# Minibinder design against the response regulator inhibitor for tor operon

The target was the response regulator inhibitor for tor operon, from Enterobacterales.

Target sequence: MKNQLIQNDQASRLVDMKFMCAQSGLSKAYFYKLVAAGLLPKPIKFGRASRWPYSDYQGLVAKLEANRTSVADQTD

Starting binder: MSPAEKLKAFEQLSEEEQKANPERLTKIFKEIIENVTEENAKEADELLKKAVKIAKKTGNQEVLDMGGDFDD

Backbone model:
Amino acid sequence: MKNQLIQNDQASRLVDMKFMCAQSGLSKAYFYKLVAAGLLPKPIKFGRASRWPYSDYQGLVAKLEANRTSVADQTD
Amino acid sequence: MSPAEKLKAFEQLSEEEQKANPERLTKIFKEIIENVTEENAKEADELLKKAVKIAKKTGNQEVLDMGGDFDD
């Protein structure tokens, strides 16, 4: 049984900009640019507060990791 | 003028002139975001934070809605 990975079933929980900046080391301004470019989905708004599903952040990281490899023949 | 220079000039206006020109601050805010690079990202954070402080003082709701995460 996977002991600590099961406790991370909260992947659908919401995160804020402070969390994403702390996790990635990127700036707030850079994340706003990623939203504007369509690479990070628009946030869920609670009044002025912005929140993203954690899975959206994970998907962004996965997209960036996939782009760092030269896998030109991945279409097979 | 760079977006940084535009913000600096706007910051030097009186509070009354800033309140009279909310669309100018909004445009500067969007310009800073459009011009973010990996090289200027920390400077861009500081500029956006200053813009939000002015928006709070002057009641610019559009900037406050876009930049709520820069509000301590």

Nothing here was measured; every structure and outcome is a computed prediction.

## Trial 1

The binder changes I33→V, E38→V, Q61→D and G68→E greatly reduced predicted affinity relative to the reference, initially the starting design. Binder I33 had rested against target Y32 and K33, E38 against target Y30, and Q61 had hydrogen-bonded to target R48, which G68 grazed. Shortening three contacting side chains may have loosened the fit, but the variant could not be placed reliably enough to tell.

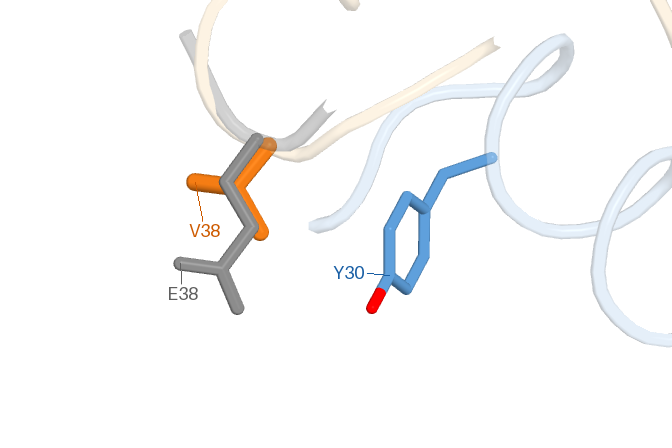
E38→V near target Y30, with the variant laid onto the earlier pose (old side chain gray, new orange, target residues blue). Throughout, dashed lines are the polar contacts of just the one model drawn; a bond that most other predictions lack is treated as absent in the text.

## Trial 2

Under E38→L, D45→W, D65→Y and G67→I, computed affinity moved sharply downward. In the reference, binder D45 in helix 4 hydrogen-bonded to target S27 and to the backbone of target K28 and A29. A small carboxylate suits such clustered donors, and tryptophan cannot accept those bonds. That loss was a plausible cause, although four changes came together and no dependable pose emerged.

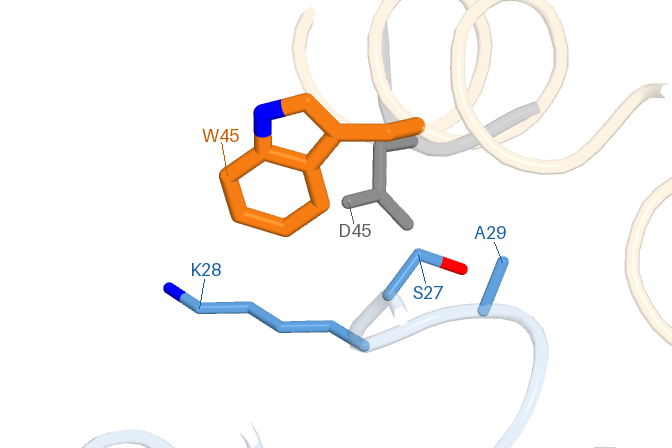
D45→W with target S27, K28 and A29, the variant overlaid on the earlier pose.

## Trial 3

For the I33→V, V36→L and E38→V variant, predicted affinity stayed about level with the reference. The pose, however, was different. Binder loop residue 36 left target A29, Y30 and K33 for L14, F46 and R51, while residue 38 left target Y30 for S12 and P53. They formed backbone-to-backbone hydrogen bonds with target L14 and S12, respectively, and binder V33 only brushed target R51. The changes were not kept.

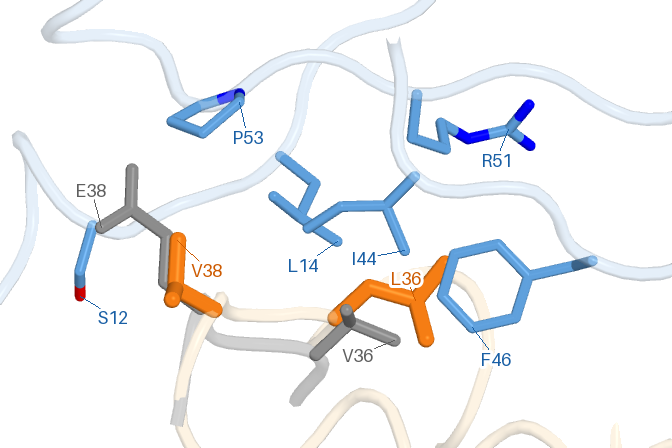
V36→L and E38→V with target S12, L14, F46, R51 and P53, the old binder laid onto the new pose.

## Trial 4

The A41→R, G68→D, D69→M and F70→N variant was expected to show weaker binding than the reference. In the binder's C-terminal loop, D69 had contacted target M17 and hydrogen-bonded to target Y32 and, through its own backbone, K28. Binder F70 had covered target K28, A29 and Y32. Losing both carboxylate and ring may have released this loop, though the variant's placement was uncertain.

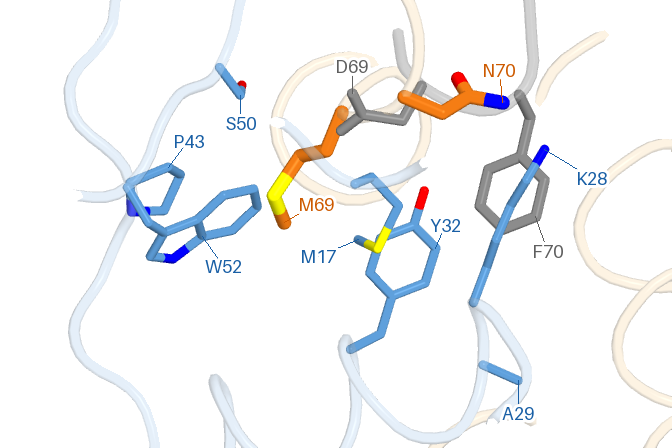
D69→M and F70→N among target M17, K28, A29 and Y32.

## Trial 5

With D45→E, L48→F, D69→P and F70→R, the binder was predicted to bind much less strongly. No trustworthy pose remained, leaving only the old contacts as a guide. Glutamate may have overreached the hydrogen bonds around target S27, and phenylalanine may have crowded target A29, where binder L48 had sat. Proline and arginine also removed the loop's carboxylate and aromatic ring beside target Y32.

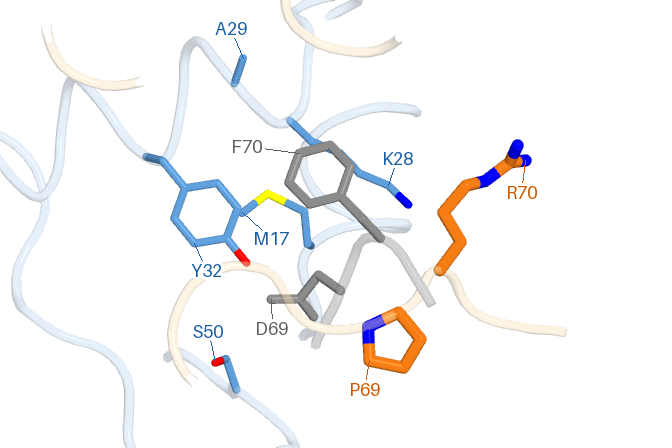
D69→P and F70→R near target M17, K28, A29 and Y32, superimposed on the earlier pose.

## Trial 6

After I33→Y, A41→S, L48→S and G67→Q, modelled affinity was reduced. Binder I33 in helix 3 and L48 in helix 4 had offered aliphatic surfaces to the target helix bearing A29, Y32 and K33. Tyrosine added bulk at the first position, while serine removed nonpolar surface at the second. Either could have spoiled the fit, but the complex was too uncertain to show how.

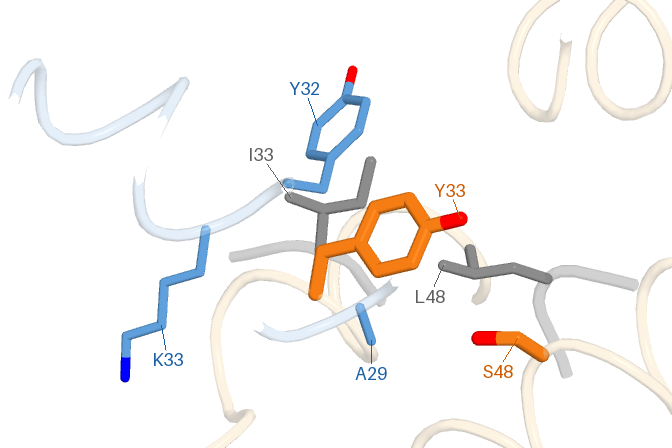
I33→Y and L48→S beside target A29, Y32 and K33.

## Trial 7

Under E38→D, A44→N, L48→Y and F70→H, predicted affinity dropped steeply. Binder L48 and F70 had both pressed against target A29, with A44 at the edge of contact. All three became more polar, which presumably suited that alanine's methyl group poorly. The variant had no reliable pose, and the starting design remained the reference.

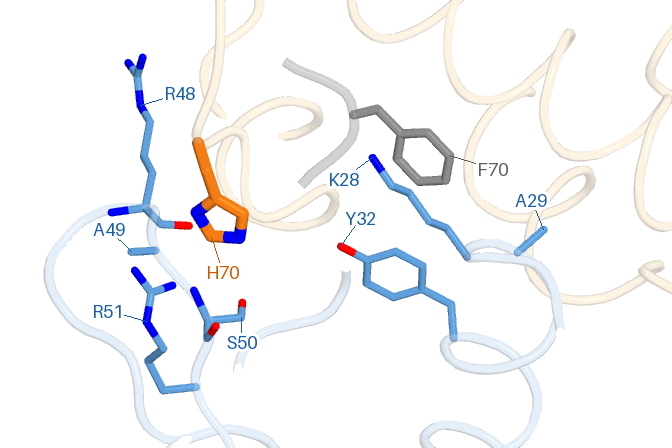
F70→H near target K28, A29, Y32 and R48, with the variant set onto the earlier pose.

## Trial 8

For the K30→R, Q61→E and G68→A variant, computed affinity rose far above the reference. In binder helix 5, E61 turned a hydrogen bond with target R48 into a salt bridge, and the loop residue A68 nestled against the same arginine, which glycine had only grazed. Binder residue 30 had no steady contact before or after. Arginine offers both a charged tip and an aliphatic stem, so engaging it in two ways probably helped. All three changes were carried forward.

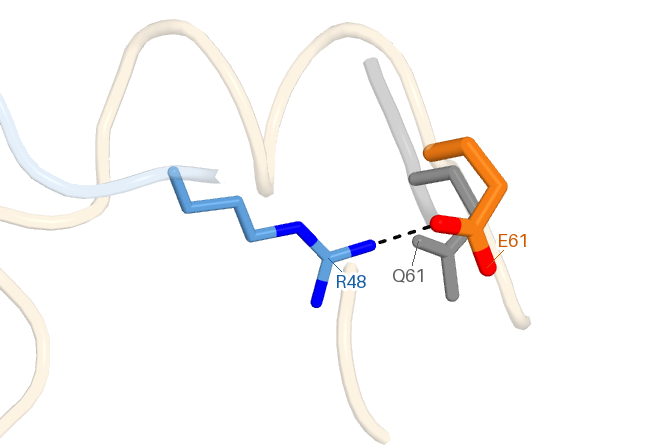
Q61→E beside target R48.

## Trial 9

The P22→S, T37→D, A41→S and D65→E variant was expected to bind far more weakly than the new reference. Binder D65 had made a backbone hydrogen bond to target K45 and a salt bridge with target R48; E65 retained only a faint touch on K45. This loss may have outweighed a new bond from the backbone of binder S41 to target S27. Binder residues 22 and 37 made little or no contact.

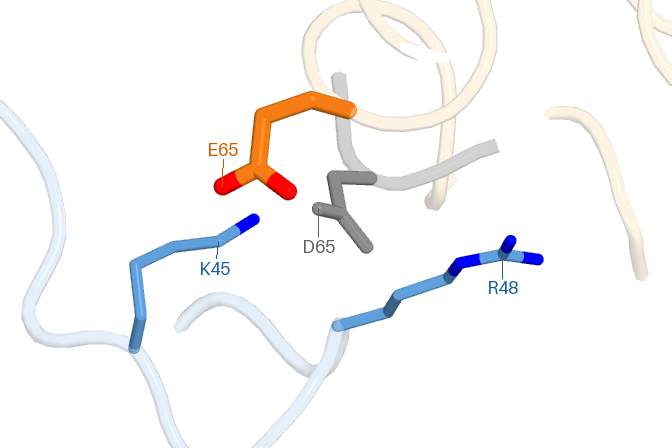
D65→E with target K45 and R48.

## Trial 10

With D65→Y alone, the binder was predicted to bind more strongly. This helix 5 position gave up its salt bridge with target R48, kept its backbone hydrogen bond to target K45, and gained packing against that lysine. An aromatic ring can lie along a lysine's methylene chain, and here that apparently outweighed the lost charge pair. Y65 joined the reference.

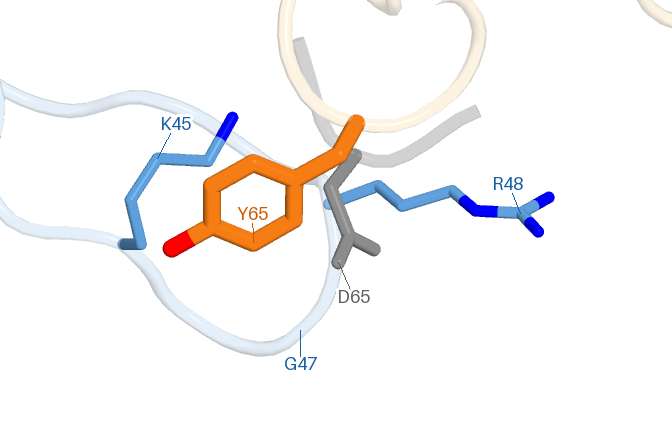
D65→Y with target K45, G47 and R48.

## Trial 11

After the binder changes K27→S, A41→S and L47→N, predicted affinity was lower. Binder positions 27 and 47 had no stable target contact in either form, and S41 merely skimmed target S27 and A29. Binder D69 even gained a hydrogen bond to target S50, so the contacts did not explain the decline. All three replacements form helices less readily, which might have destabilized the binder itself.

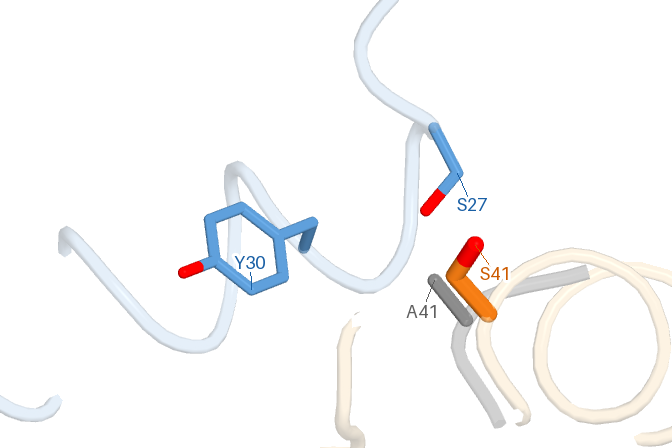
A41→S near target S27 and Y30.

## Trial 12

Under E34→S, E61→A, Y65→F and D72→N, computed affinity moved a long way down. Binder F65 preserved the tyrosine's contacts with target K45. Binder E61, only lightly touching target R48 in this reference, lost that contact as alanine, while positions 34 and 72 stayed peripheral. These small differences hardly accounted for the outcome, although removing three acidic groups may have weakened attraction to a site rich in basic residues.

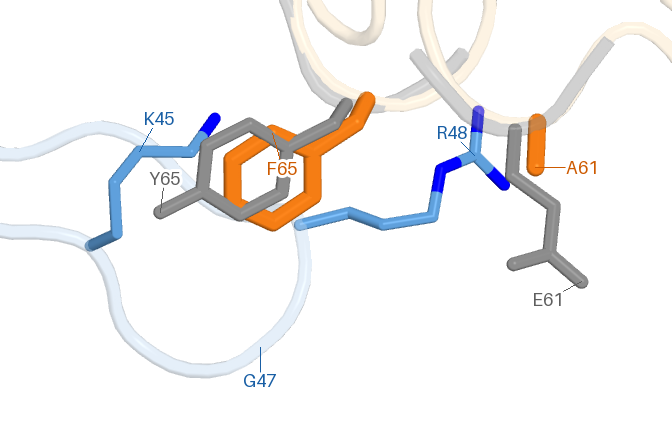
Y65→F and E61→A beside target K45, G47 and R48.

## Trial 13

For the single change V36→N, predicted affinity fell far below the reference. Binder V36 had been tucked among target A29, Y30 and K33, with its backbone hydrogen-bonded to K33. With asparagine, no convincing pose was found. The two side chains are similar in size, so the likely problem was a polar amide facing a methyl group, an aromatic ring and a lysine stem.

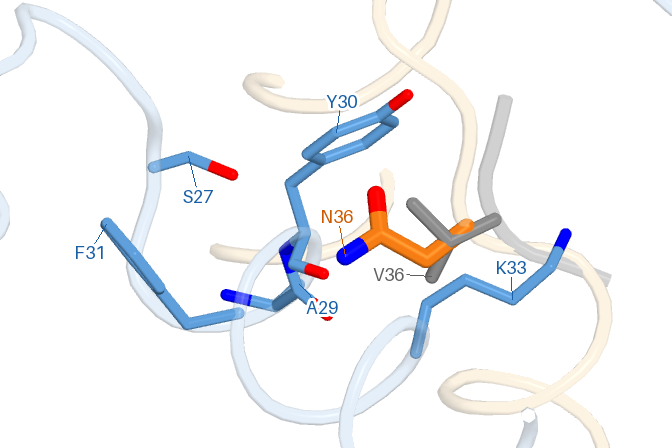
V36→N among target A29, Y30 and K33, overlaid on the earlier pose.

## Trial 14

The T37→K, A41→V, A44→F and D69→Y variant was expected to show much weaker binding. Binder A41 and A44 had lain just within reach of target A29, where larger groups may not have fitted. Tyrosine also replaced the compact binder D69, which had sat against target M17 and Y32 and hydrogen-bonded to the latter. Without a credible pose, crowding remained a conjecture.

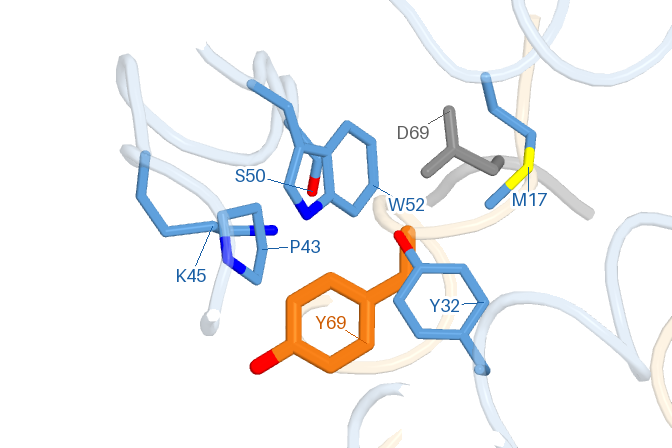
D69→Y near target M17, Y32, S50 and W52, with the variant placed on the earlier pose.

## Trial 15

With A9→F, E38→Y, A41→S and K50→R, the binder was modelled to bind more strongly. Binder E38 had leaned on target Y30; Y38 instead reached target L26, a suitable nonpolar partner for its ring, while binder S41 settled against Y30. Binder positions 9 and 50 had no persistent contact. The broader packing may explain the gain, but no change was isolated, and S41 had also appeared in three poorer variants. All four entered the reference.

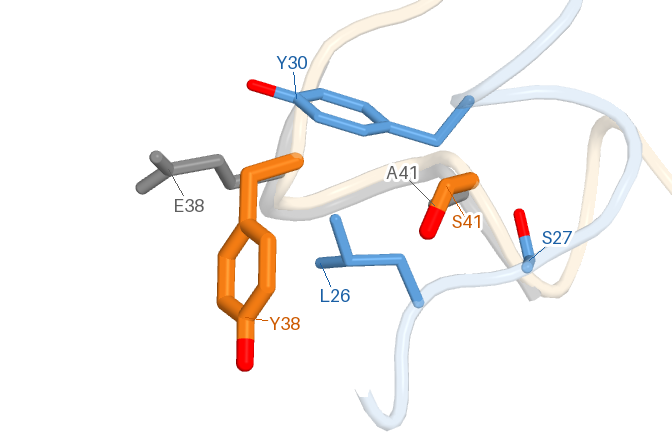
A41→S and E38→Y with target L26, S27 and Y30.

## Trial 16

After L48→D, L64→K and A68→Q, predicted affinity was greatly reduced. Binder D48 scarcely reached target A29, and K64 lost the leucine's packing against target R48, perhaps through charge repulsion. Binder Q68 stayed against R48 and hydrogen-bonded to target K45, while binder I33 and D45 gained some packing. These gains apparently could not offset the lost leucines, binder E61's salt bridge with R48 (present again in this reference), and the broken backbone bonds from binder E34 and Y65 to target K33 and K45.

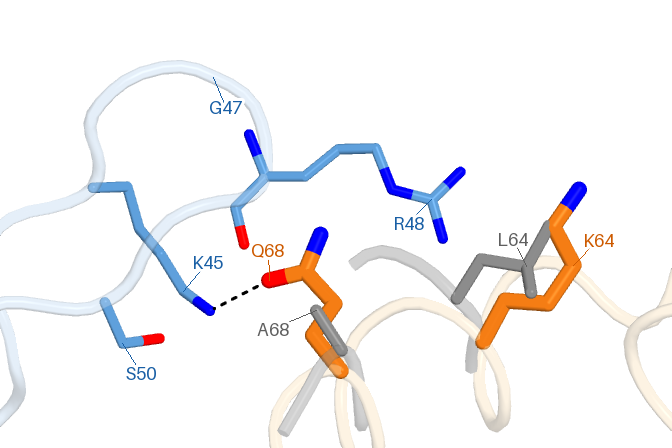
A68→Q and L64→K beside target K45, G47, R48 and S50.

## Trial 17

Under A44→V, L48→Y, A68→W and D69→Q, computed affinity declined sharply. Every change added bulk: at binder positions 44 and 48 facing target A29, at 68 against target R48, and at 69 beside target M17 and Y32, where a negative charge was also lost. The interface may have been overfilled, but the variant could not be positioned with confidence.

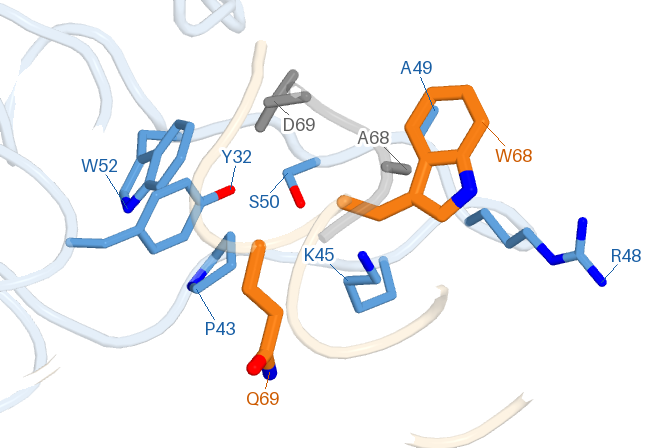
D69→Q and A68→W near target Y32, K45, R48 and W52, superimposed on the earlier pose.

## The resulting design

The best design came from trial 15 and was predicted to bind far more strongly than the start, with a confidently modelled interface. It carried A9→F, K30→R, E38→Y, A41→S, K50→R, Q61→E, D65→Y and G68→A.

Final binder: MSPAEKLKFFEQLSEEEQKANPERLTKIFREIIENVTYENSKEADELLKRAVKIAKKTGNEEVLYMGADFDD

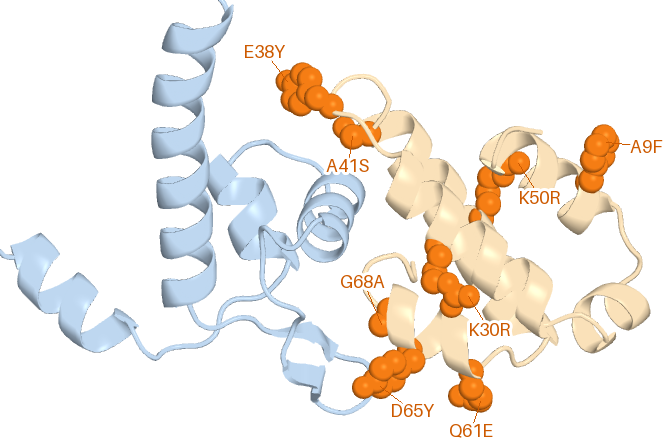
The final complex, with the target pale blue, the binder pale orange and side chains differing from the start as orange spheres.

## What this target wants from a binder

Along the target helix from K28 to K33, the predictions favored nonpolar binder side chains: I33, V36, L48 and F70, of which only V36 was tested alone. Two short binder carboxylates supplied hydrogen bonds, D45 to target S27 and the A29 backbone, and D69 to target Y32. Binder Y38 and S41 covered target L26 and Y30.

Around target K45 and R48, the predictions favored an aromatic ring at binder position 65 against the lysine, supported by a single change. The arginine was best served by an acid at binder position 61, leucine at 64 and alanine at 68, on evidence from combined changes.

The predictions argued most directly against a polar amide at binder position 36. More tentatively, they disfavored replacing binder D45, D69 or F70, putting aromatic or polar groups at 48, placing positive charge beside target R48, and removing several acidic residues at once.